# Reading an antibody interface with a rhodanese domain

The starting design is an antibody Fv modelled against a rhodanese domain-containing protein from Nitrosopumilales.

Target sequence: MKNSDTSFGLNESQLYDLIQHDGNLVICDLRKKEDFAKGHIKKSILVQYTEENLLDIPKLSKVVLISKDEEQSKKMSITLHSHNIDAYYLIGGIKNWSKGLYYTNISYVGTGYL

Starting design: VH: QVQLQESGPGLVKPSETLSLTCTVSGFPISLDDWHWVRQAPGKGLEWLGVIYPQGAVGYNTPFTSRLTISVDTSKNQFSLKLSSVTAADTAVYYCAREDRNSNMHWGQGTLVTVSS VL: EIVLTQSPDFQSVTPKEKVTITCRASQSIERDLHWYQQKPDQSPKLLIKHASQSVSGIPSRFSGSGSGTDFTLTINSLEAEDAATYYCQQDFNPPWTFGQGTKLEIK

Here is the predicted structure of the unmutated complex.
Amino acid sequence: MKNSDTSFGLNESQLYDLIQHDGNLVICDLRKKEDFAKGHIKKSILVQYTEENLLDIPKLSKVVLISKDEEQSKKMSITLHSHNIDAYYLIGGIKNWSKGLYYTNISYVGTGYL
Amino acid sequence: QVQLQESGPGLVKPSETLSLTCTVSGFPISLDDWHWVRQAPGKGLEWLGVIYPQGAVGYNTPFTSRLTISVDTSKNQFSLKLSSVTAADTAVYYCAREDRNSNMHWGQGTLVTVSS
Amino acid sequence: EIVLTQSPDFQSVTPKEKVTITCRASQSIERDLHWYQQKPDQSPKLLIKHASQSVSGIPSRFSGSGSGTDFTLTINSLEAEDAATYYCQQDFNPPWTFGQGTKLEIK
Repeated sequence: MKNSDTSFGLNESQLYDLIQHDGNLVICDLRKKEDFAKGHIKKSILVQYTEENLLDIPKLSKVVLISKDEEQSKKMSITLHSHNIDAYYLIGGIKNWSKGLYYTNISYVGTGYL
Repeated sequence: QVQLQESGPGLVKPSETLSLTCTVSGFPISLDDWHWVRQAPGKGLEWLGVIYPQGAVGYNTPFTSRLTISVDTSKNQFSLKLSSVTAADTAVYYCAREDRNSNMHWGQGTLVTVSS
Repeated sequence: EIVLTQSPDFQSVTPKEKVTITCRASQSIERDLHWYQQKPDQSPKLLIKHASQSVSGIPSRFSGSGSGTDFTLTINSLEAEDAATYYCQQDFNPPWTFGQGTKLEIK
């Protein structure tokens, strides 16, 4: 039974477990750099939202998209799946994340890996 | 097979800048997270900060005004600069690699003494 | 800043016996607690990650348990080579912090 429009959502516990166990996980934060610097999910990277930027993600990576609420990241996860990228989003967005936040002085804007 | 080696002056005068380099071999520095940790003689471990693959940094709070961590991908090195040092900055300084599976791999450490 | 408090500070132990070291966090850190071994004049060595996950190359006599605020490192049958200082470390929030250390000696 296929439903290409069904949820690619991860709840908080599922994402937390992936962070601990999946070395090929890429967490893409779609927010503004100011929001990212003030608090972001461990090991996440800041990505300015364009379809082209996210297509530079290493092949065979599992991708999790983060936005303030789930709206932007859910839409982007569907788009990436249509390009054969294994992409998910965090249900409820980062505003409801309770598993610890990191800070940084960030000036980098771009795709995932250097 | 991946190796980390700290290098730099073992003696630094008070008020000057402590400068260390970690040379990484066997792995591209652009792919993992790179940490500095120190240990004063007879004391515990103290995290100083991290630099991420994209060049973002995170510093331990007491060091935010004095600490700079940077990366030179062409030399496969990352560096520590700690300004305005005092005797309290005397320690063994370790560089460390955090890989994608959250394993930590440490250099052997280098003692830096702050003394006139 | 998250404070990690280890107990005991020091323990003298007979070979082959079970050793237990505890670490208490000042707030919940979920499972983001890691254990290190450090021998004199050596760098720290990761023993257990994420509270209870094994690390490649570490003897199976080392195990970890706990979540939230209370964590335990267990050495099920102490060997002479296990004489060292042990640290817990959290990476739930920066700054990363370490416990004060537990020194184990062999009787």

Numbering is sequential along each chain, and antibody residues are marked heavy or light. Light CDR1 lies against the target helix bearing Tyr16, Asp17 and Gln20, while light CDR3 meets target Lys42 and the loop from Lys99 to Tyr102. The heavy loops reach target Gly23, Lys43, Ile45, Thr104 and Asn105.

All structures and outcomes here are computed, with no experiment behind them. Each candidate is made from the incumbent, the best design so far, and compared with it.

## 1. Light F92T

Problem: What does light F92T do in CDR3?

Solution: The candidate is far less likely to bind, by the model, and is dropped. Light Phe92 rests against target Lys99 and Gly100, whereas the threonine variant cannot be placed reliably. Threonine is probably too small to cover that loop.

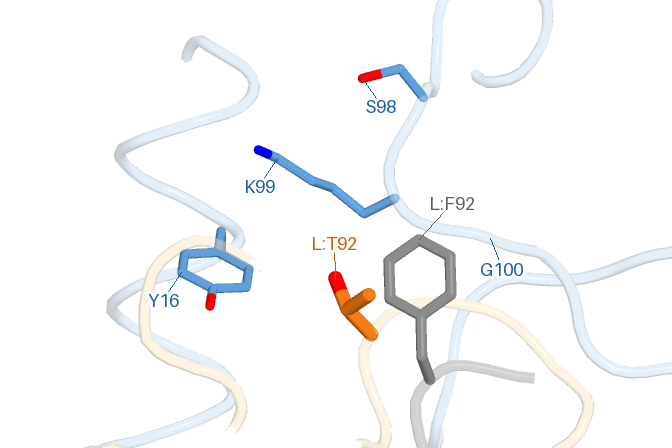
Light F92T near target Lys99 and Gly100, with the old side chain gray, the new one orange and target residues blue. Each close-up shows one of several predicted models, with close polar atoms joined by dashes; the text goes by what most predictions agree on, which may be fewer bonds.

## 2. Heavy D33G + R100K

Problem: How does heavy D33G + R100K, spanning CDR1 and CDR3, fare?

Solution: The pair is predicted to destabilize the complex severely, so the incumbent stays. Heavy Asp33 only grazes target Lys43, and heavy Arg100 lies against target Gly23. Lysine keeps the positive charge, yet no dependable binding geometry emerges. Either replacement could be responsible.

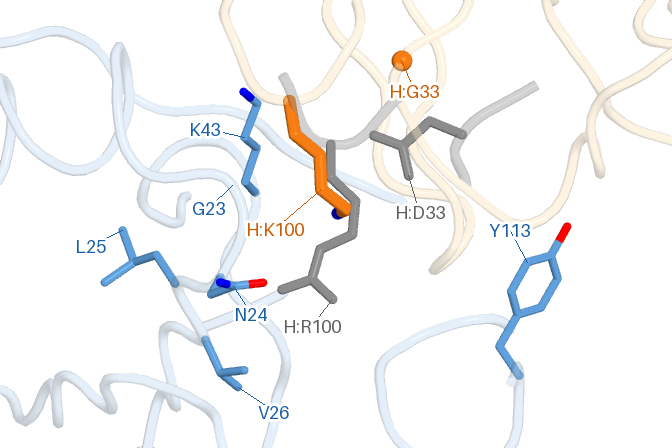
Heavy D33G + R100K near target Gly23 and Lys43.

## 3. Heavy R100H

Problem: What follows from heavy R100H alone?

Solution: By the model, binding becomes far less likely, and arginine stays. The variant's placement is uncertain, but histidine, shorter and mostly neutral, may lack the reach or charge that suits arginine beside target Gly23.

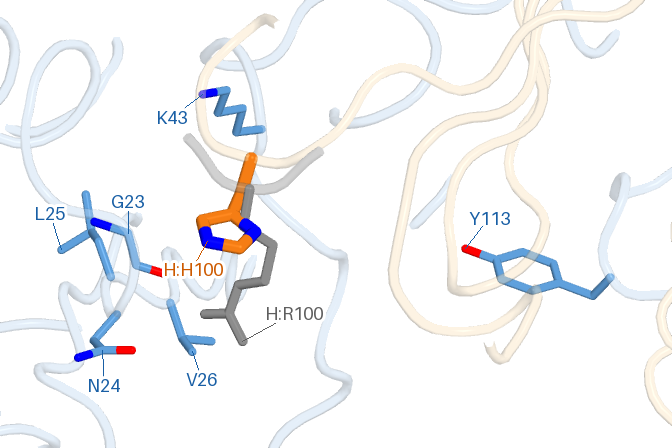
Heavy R100H beside target Gly23, Asn24 and Leu25.

## 4. Heavy Q54M

Problem: How does heavy Q54M in CDR2 compare?

Solution: It is predicted to destabilize the complex and is set aside. Both side chains touch target Ile45, but a backbone hydrogen bond between heavy Val57 and target Asn105 disappears. Glutamine's polar tip may help position the loop.

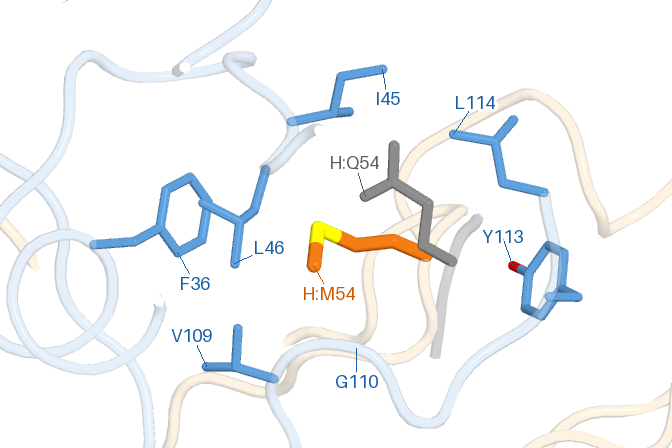
Heavy Q54M near target Ile45, Leu46 and Tyr113.

## 5. Light R31Y

Problem: What happens with light R31Y in CDR1?

Solution: The model rates this candidate less likely to bind, so arginine remains. Light Arg31 leans on target Tyr16, forms a salt bridge with Asp17 and hydrogen-bonds to Gln20. Tyrosine keeps only the backbone hydrogen bond to Tyr16, suggesting that this helix prefers a long, positive side chain. Heavy Val57 also loses its bond to target Asn105.

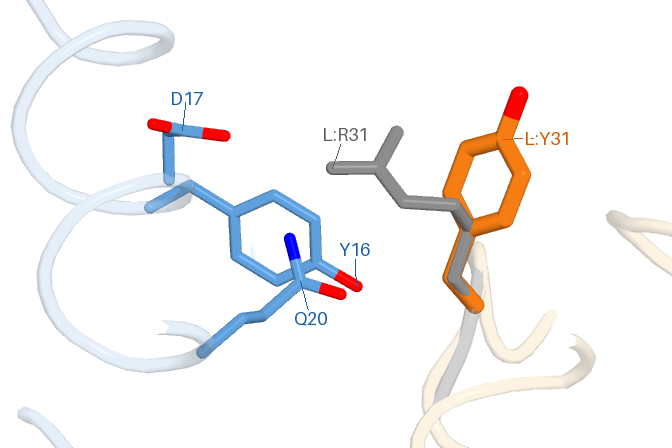
Light R31Y with target Tyr16, Asp17 and Gln20.

## 6. Heavy R100H + light F92D

Problem: What does heavy R100H + light F92D do across both CDR3 loops?

Solution: Strong destabilization is predicted, and neither is kept. The original residues meet target Gly23, Lys99 and Gly100; the variant gives no trustworthy contacts. Heavy R100H was already very damaging alone, so the aspartate's share is unknown.

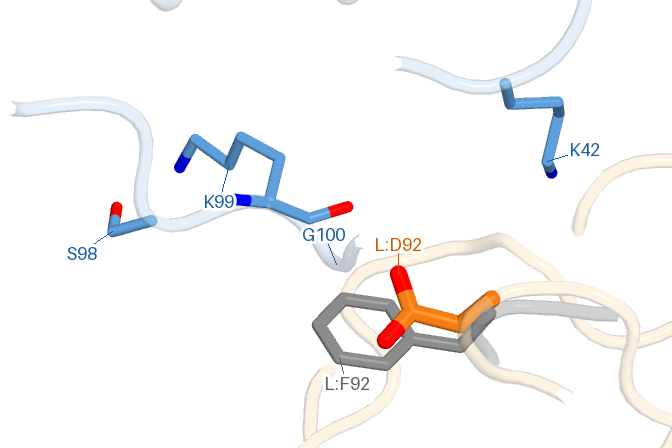
Light F92D, overlaid on the earlier design's pose, near target Lys99 and Gly100.

## 7. Heavy R100N

Problem: How does an amide serve in heavy R100N?

Solution: This candidate is far less likely to bind, by the model, and is discarded. No reliable arrangement shows what replaces the contact with target Gly23. Like histidine, asparagine is polar but shorter than arginine, so polarity alone seems insufficient.

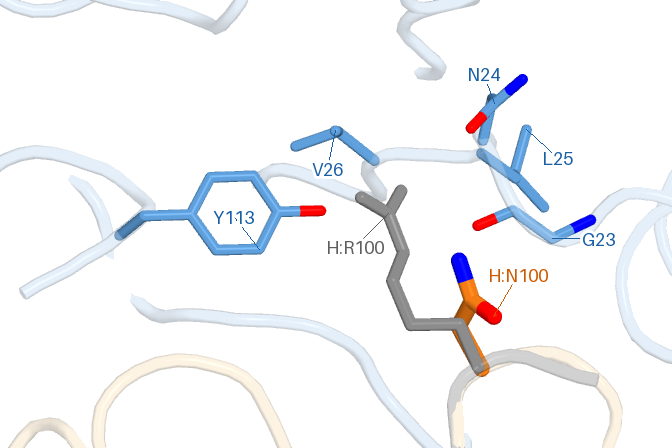
Heavy R100N, overlaid on the earlier design's pose, near target Gly23 and Leu25.

## 8. Heavy E98M + light F92R

Problem: What comes of heavy E98M + light F92R, both in CDR3 loops?

Solution: The pair is predicted to destabilize the complex greatly, leaving the incumbent in place. Methionine cannot reproduce the salt bridge from heavy Glu98 to target Lys43, and light Arg92 would bring positive charge toward target Lys99. Both explanations are tentative, since the variant's position is unresolved.

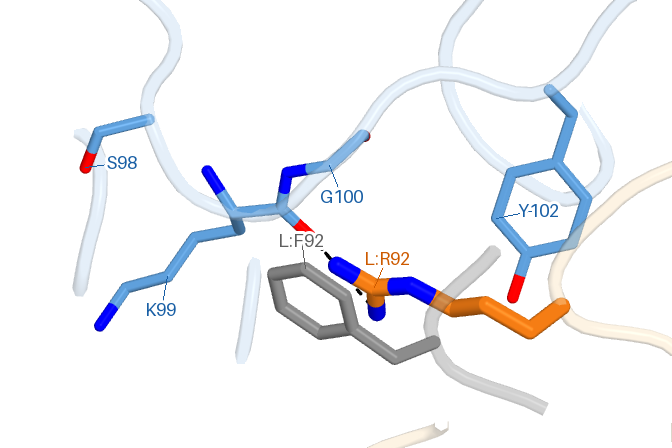
Light F92R near target Lys99, Gly100 and Tyr102.

## 9. Light P94I

Problem: What is the effect of light P94I in CDR3?

Solution: It is predicted to stabilize the complex and becomes the incumbent. Proline rests on target Tyr102, while isoleucine also reaches Tyr103, plausibly burying more aromatic surface. Heavy Arg100 gains a hydrogen bond to the backbone of target Leu25 as well.

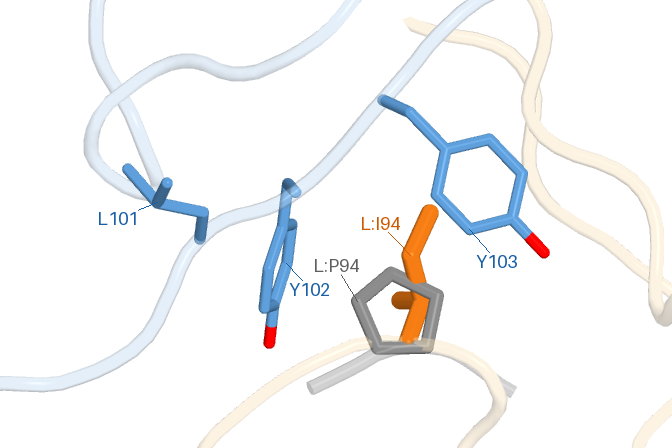
Light P94I beside target Leu101, Tyr102 and Tyr103.

## 10. Light H50N + N93W

Problem: How does light H50N + N93W, in CDR2 and CDR3, compare?

Solution: The model finds binding far less likely, and both are dropped. Light position 50 still touches target Gln20, and light position 93 still only brushes target Leu101 and Tyr102. Light Asp91 loses its backbone hydrogen bond to target Lys42, while heavy Asn101 gains a bond to target Gly23. These modest shifts do not explain so large a loss.

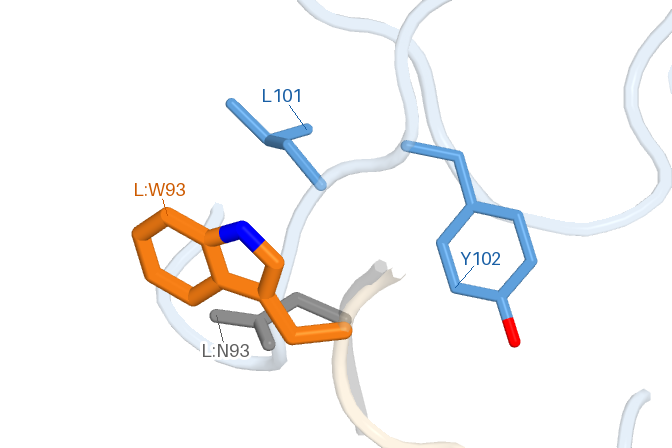
Light N93W near target Leu101 and Tyr102.

## 11. Heavy Y52E

Problem: What does heavy Y52E do in CDR2?

Solution: The candidate is far more likely to bind, by the model, and takes over as incumbent. Tyrosine lies against target Thr104; glutamate instead touches and hydrogen-bonds to target His40. Heavy Gln54, Asp99 and Asn101 gain contacts with target Leu46, Lys43 and Gly23, respectively, although light Ile94 leaves target Tyr103. The benefit may come from this wider resettling.

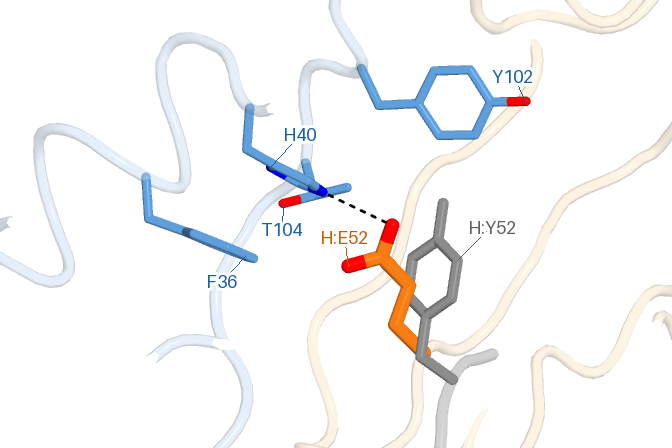
Heavy Y52E near target His40 and Thr104.

## 12. Light I29A

Problem: What follows from light I29A in CDR1?

Solution: Predicted binding is essentially unchanged, and the incumbent stays. Both residues merely skim target Tyr16, so shortening the side chain probably costs little contact.

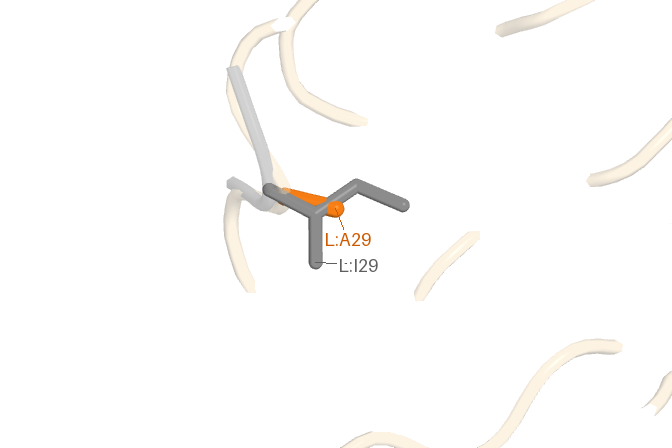
Light I29A, with no target residue near enough to draw.

## 13. Heavy P53L + V57T

Problem: How does heavy P53L + V57T in CDR2 fare?

Solution: Together they are predicted to stabilize the complex, and both are carried forward. Proline hardly reaches target Thr111, whereas leucine nestles against target Ile45 and Tyr113 and makes a backbone hydrogen bond with Leu114. Threonine keeps valine's backbone bond to target Asn105 and adds further hydrogen bonds to it. Elsewhere, heavy Ser102 bonds to target Lys43, and light Arg31 settles against target Gln20. Nonpolar packing and the new hydroxyl may both help, but neither is isolated.

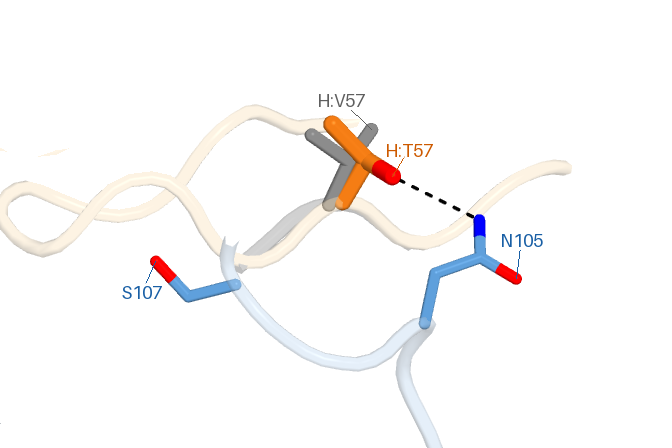
Heavy V57T with target Asn105 and Ser107.

## 14. Heavy E52F

Problem: What happens in CDR2 with heavy E52F?

Solution: By the model, binding is about as likely as before, so glutamate stays. Phenylalanine trades the hydrogen bond to target His40 for packing against Tyr102 and Thr104, and heavy Arg100 loses a bond to the backbone of target Lys43. Negative charge therefore seems dispensable here. Tyrosine's poorer showing might reflect its hydroxyl or the different neighboring residues in that design.

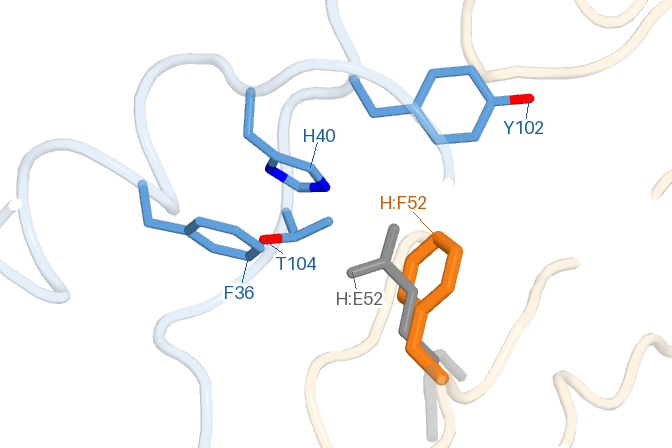
Heavy E52F near target His40, Tyr102 and Thr104.

## 15. Heavy G58V + E98G

Problem: What comes of heavy G58V + E98G, in CDR2 and CDR3?

Solution: The model predicts severe destabilization, and the incumbent holds. Valine adds bulk where heavy Gly58 just skirts target Tyr103 and Thr104, while losing heavy Glu98 removes the charge paired with target Lys43. Either could matter, and no credible structure separates them.

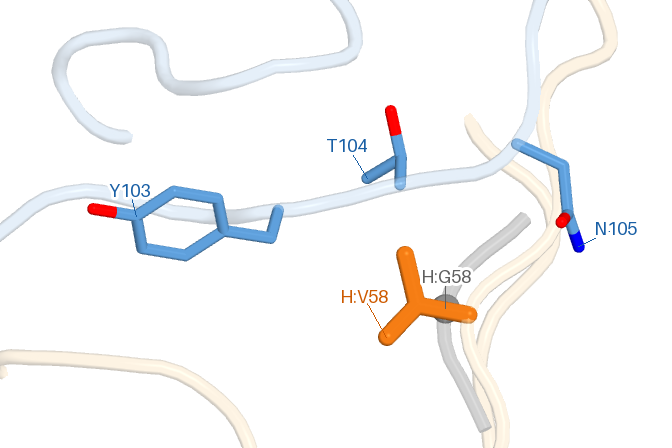
Heavy G58V, overlaid on the earlier design's pose, near target Tyr103 and Thr104.

## 16. Heavy L53I + light W96P

Problem: How does heavy L53I + light W96P, in CDR2 and CDR3 respectively, compare?

Solution: It is less likely to bind, by the model, and is not kept. Isoleucine, branching nearer the backbone, loses leucine's contacts with target Tyr113 and Leu114 and scarcely meets Ile45. Proline cannot supply tryptophan's hydrogen bond to target Tyr102. Target Lys42 gains a salt bridge to heavy Glu98 but loses one to light Asp32, along with its bond to the light Asp91 backbone. Either replacement may drive the decline.

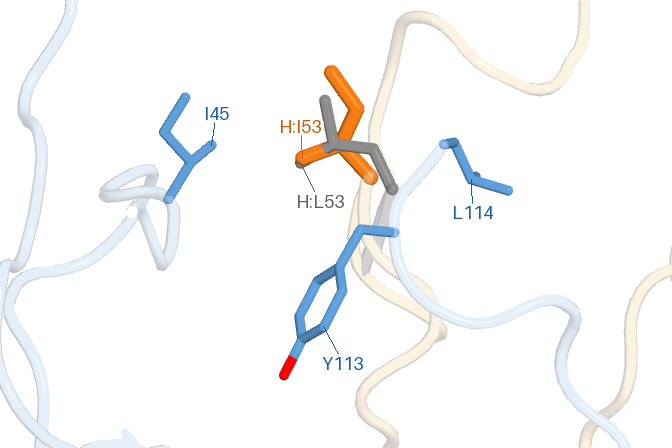
Heavy L53I near target Ile45, Tyr113 and Leu114.

## What this target wants

The best design is candidate 13, carrying heavy Y52E + P53L + V57T and light P94I. Its interface is confidently modelled, and it is predicted to be far more likely to bind than the start.

Final design: VH: QVQLQESGPGLVKPSETLSLTCTVSGFPISLDDWHWVRQAPGKGLEWLGVIELQGATGYNTPFTSRLTISVDTSKNQFSLKLSSVTAADTAVYYCAREDRNSNMHWGQGTLVTVSS VL: EIVLTQSPDFQSVTPKEKVTITCRASQSIERDLHWYQQKPDQSPKLLIKHASQSVSGIPSRFSGSGSGTDFTLTINSLEAEDAATYYCQQDFNIPWTFGQGTKLEIK

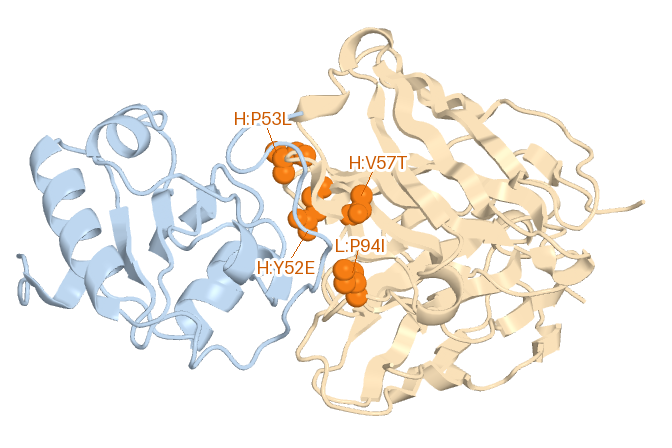
The final complex, with the target pale blue, the binder pale orange and side chains that differ from the start as orange spheres.

On the light chain, the predictions favor Arg31 against the target's Tyr16 helix, aromatic Phe92 over target Lys99 and Gly100, and hydrophobic Ile94 beside target Tyr102. Acidic light Asp32 and Asp91 pair with target Lys42, and heavy Glu98 with target Lys43, though none is tested alone.

On the heavy chain, they favor long, positive Arg100, polar Gln54, and glutamate or phenylalanine at position 52. Heavy Leu53 and Thr57 are favored as a pair, offering nonpolar contact to target Ile45 and Tyr113 and hydrogen bonds to Asn105.

The predictions argue against shortening heavy Arg100, removing the ring of light Phe92, or placing tyrosine at light 31 or methionine at heavy 54. Paired replacements also suggest caution about giving up heavy Glu98 or light Trp96, or changing light His50 and Asn93 together.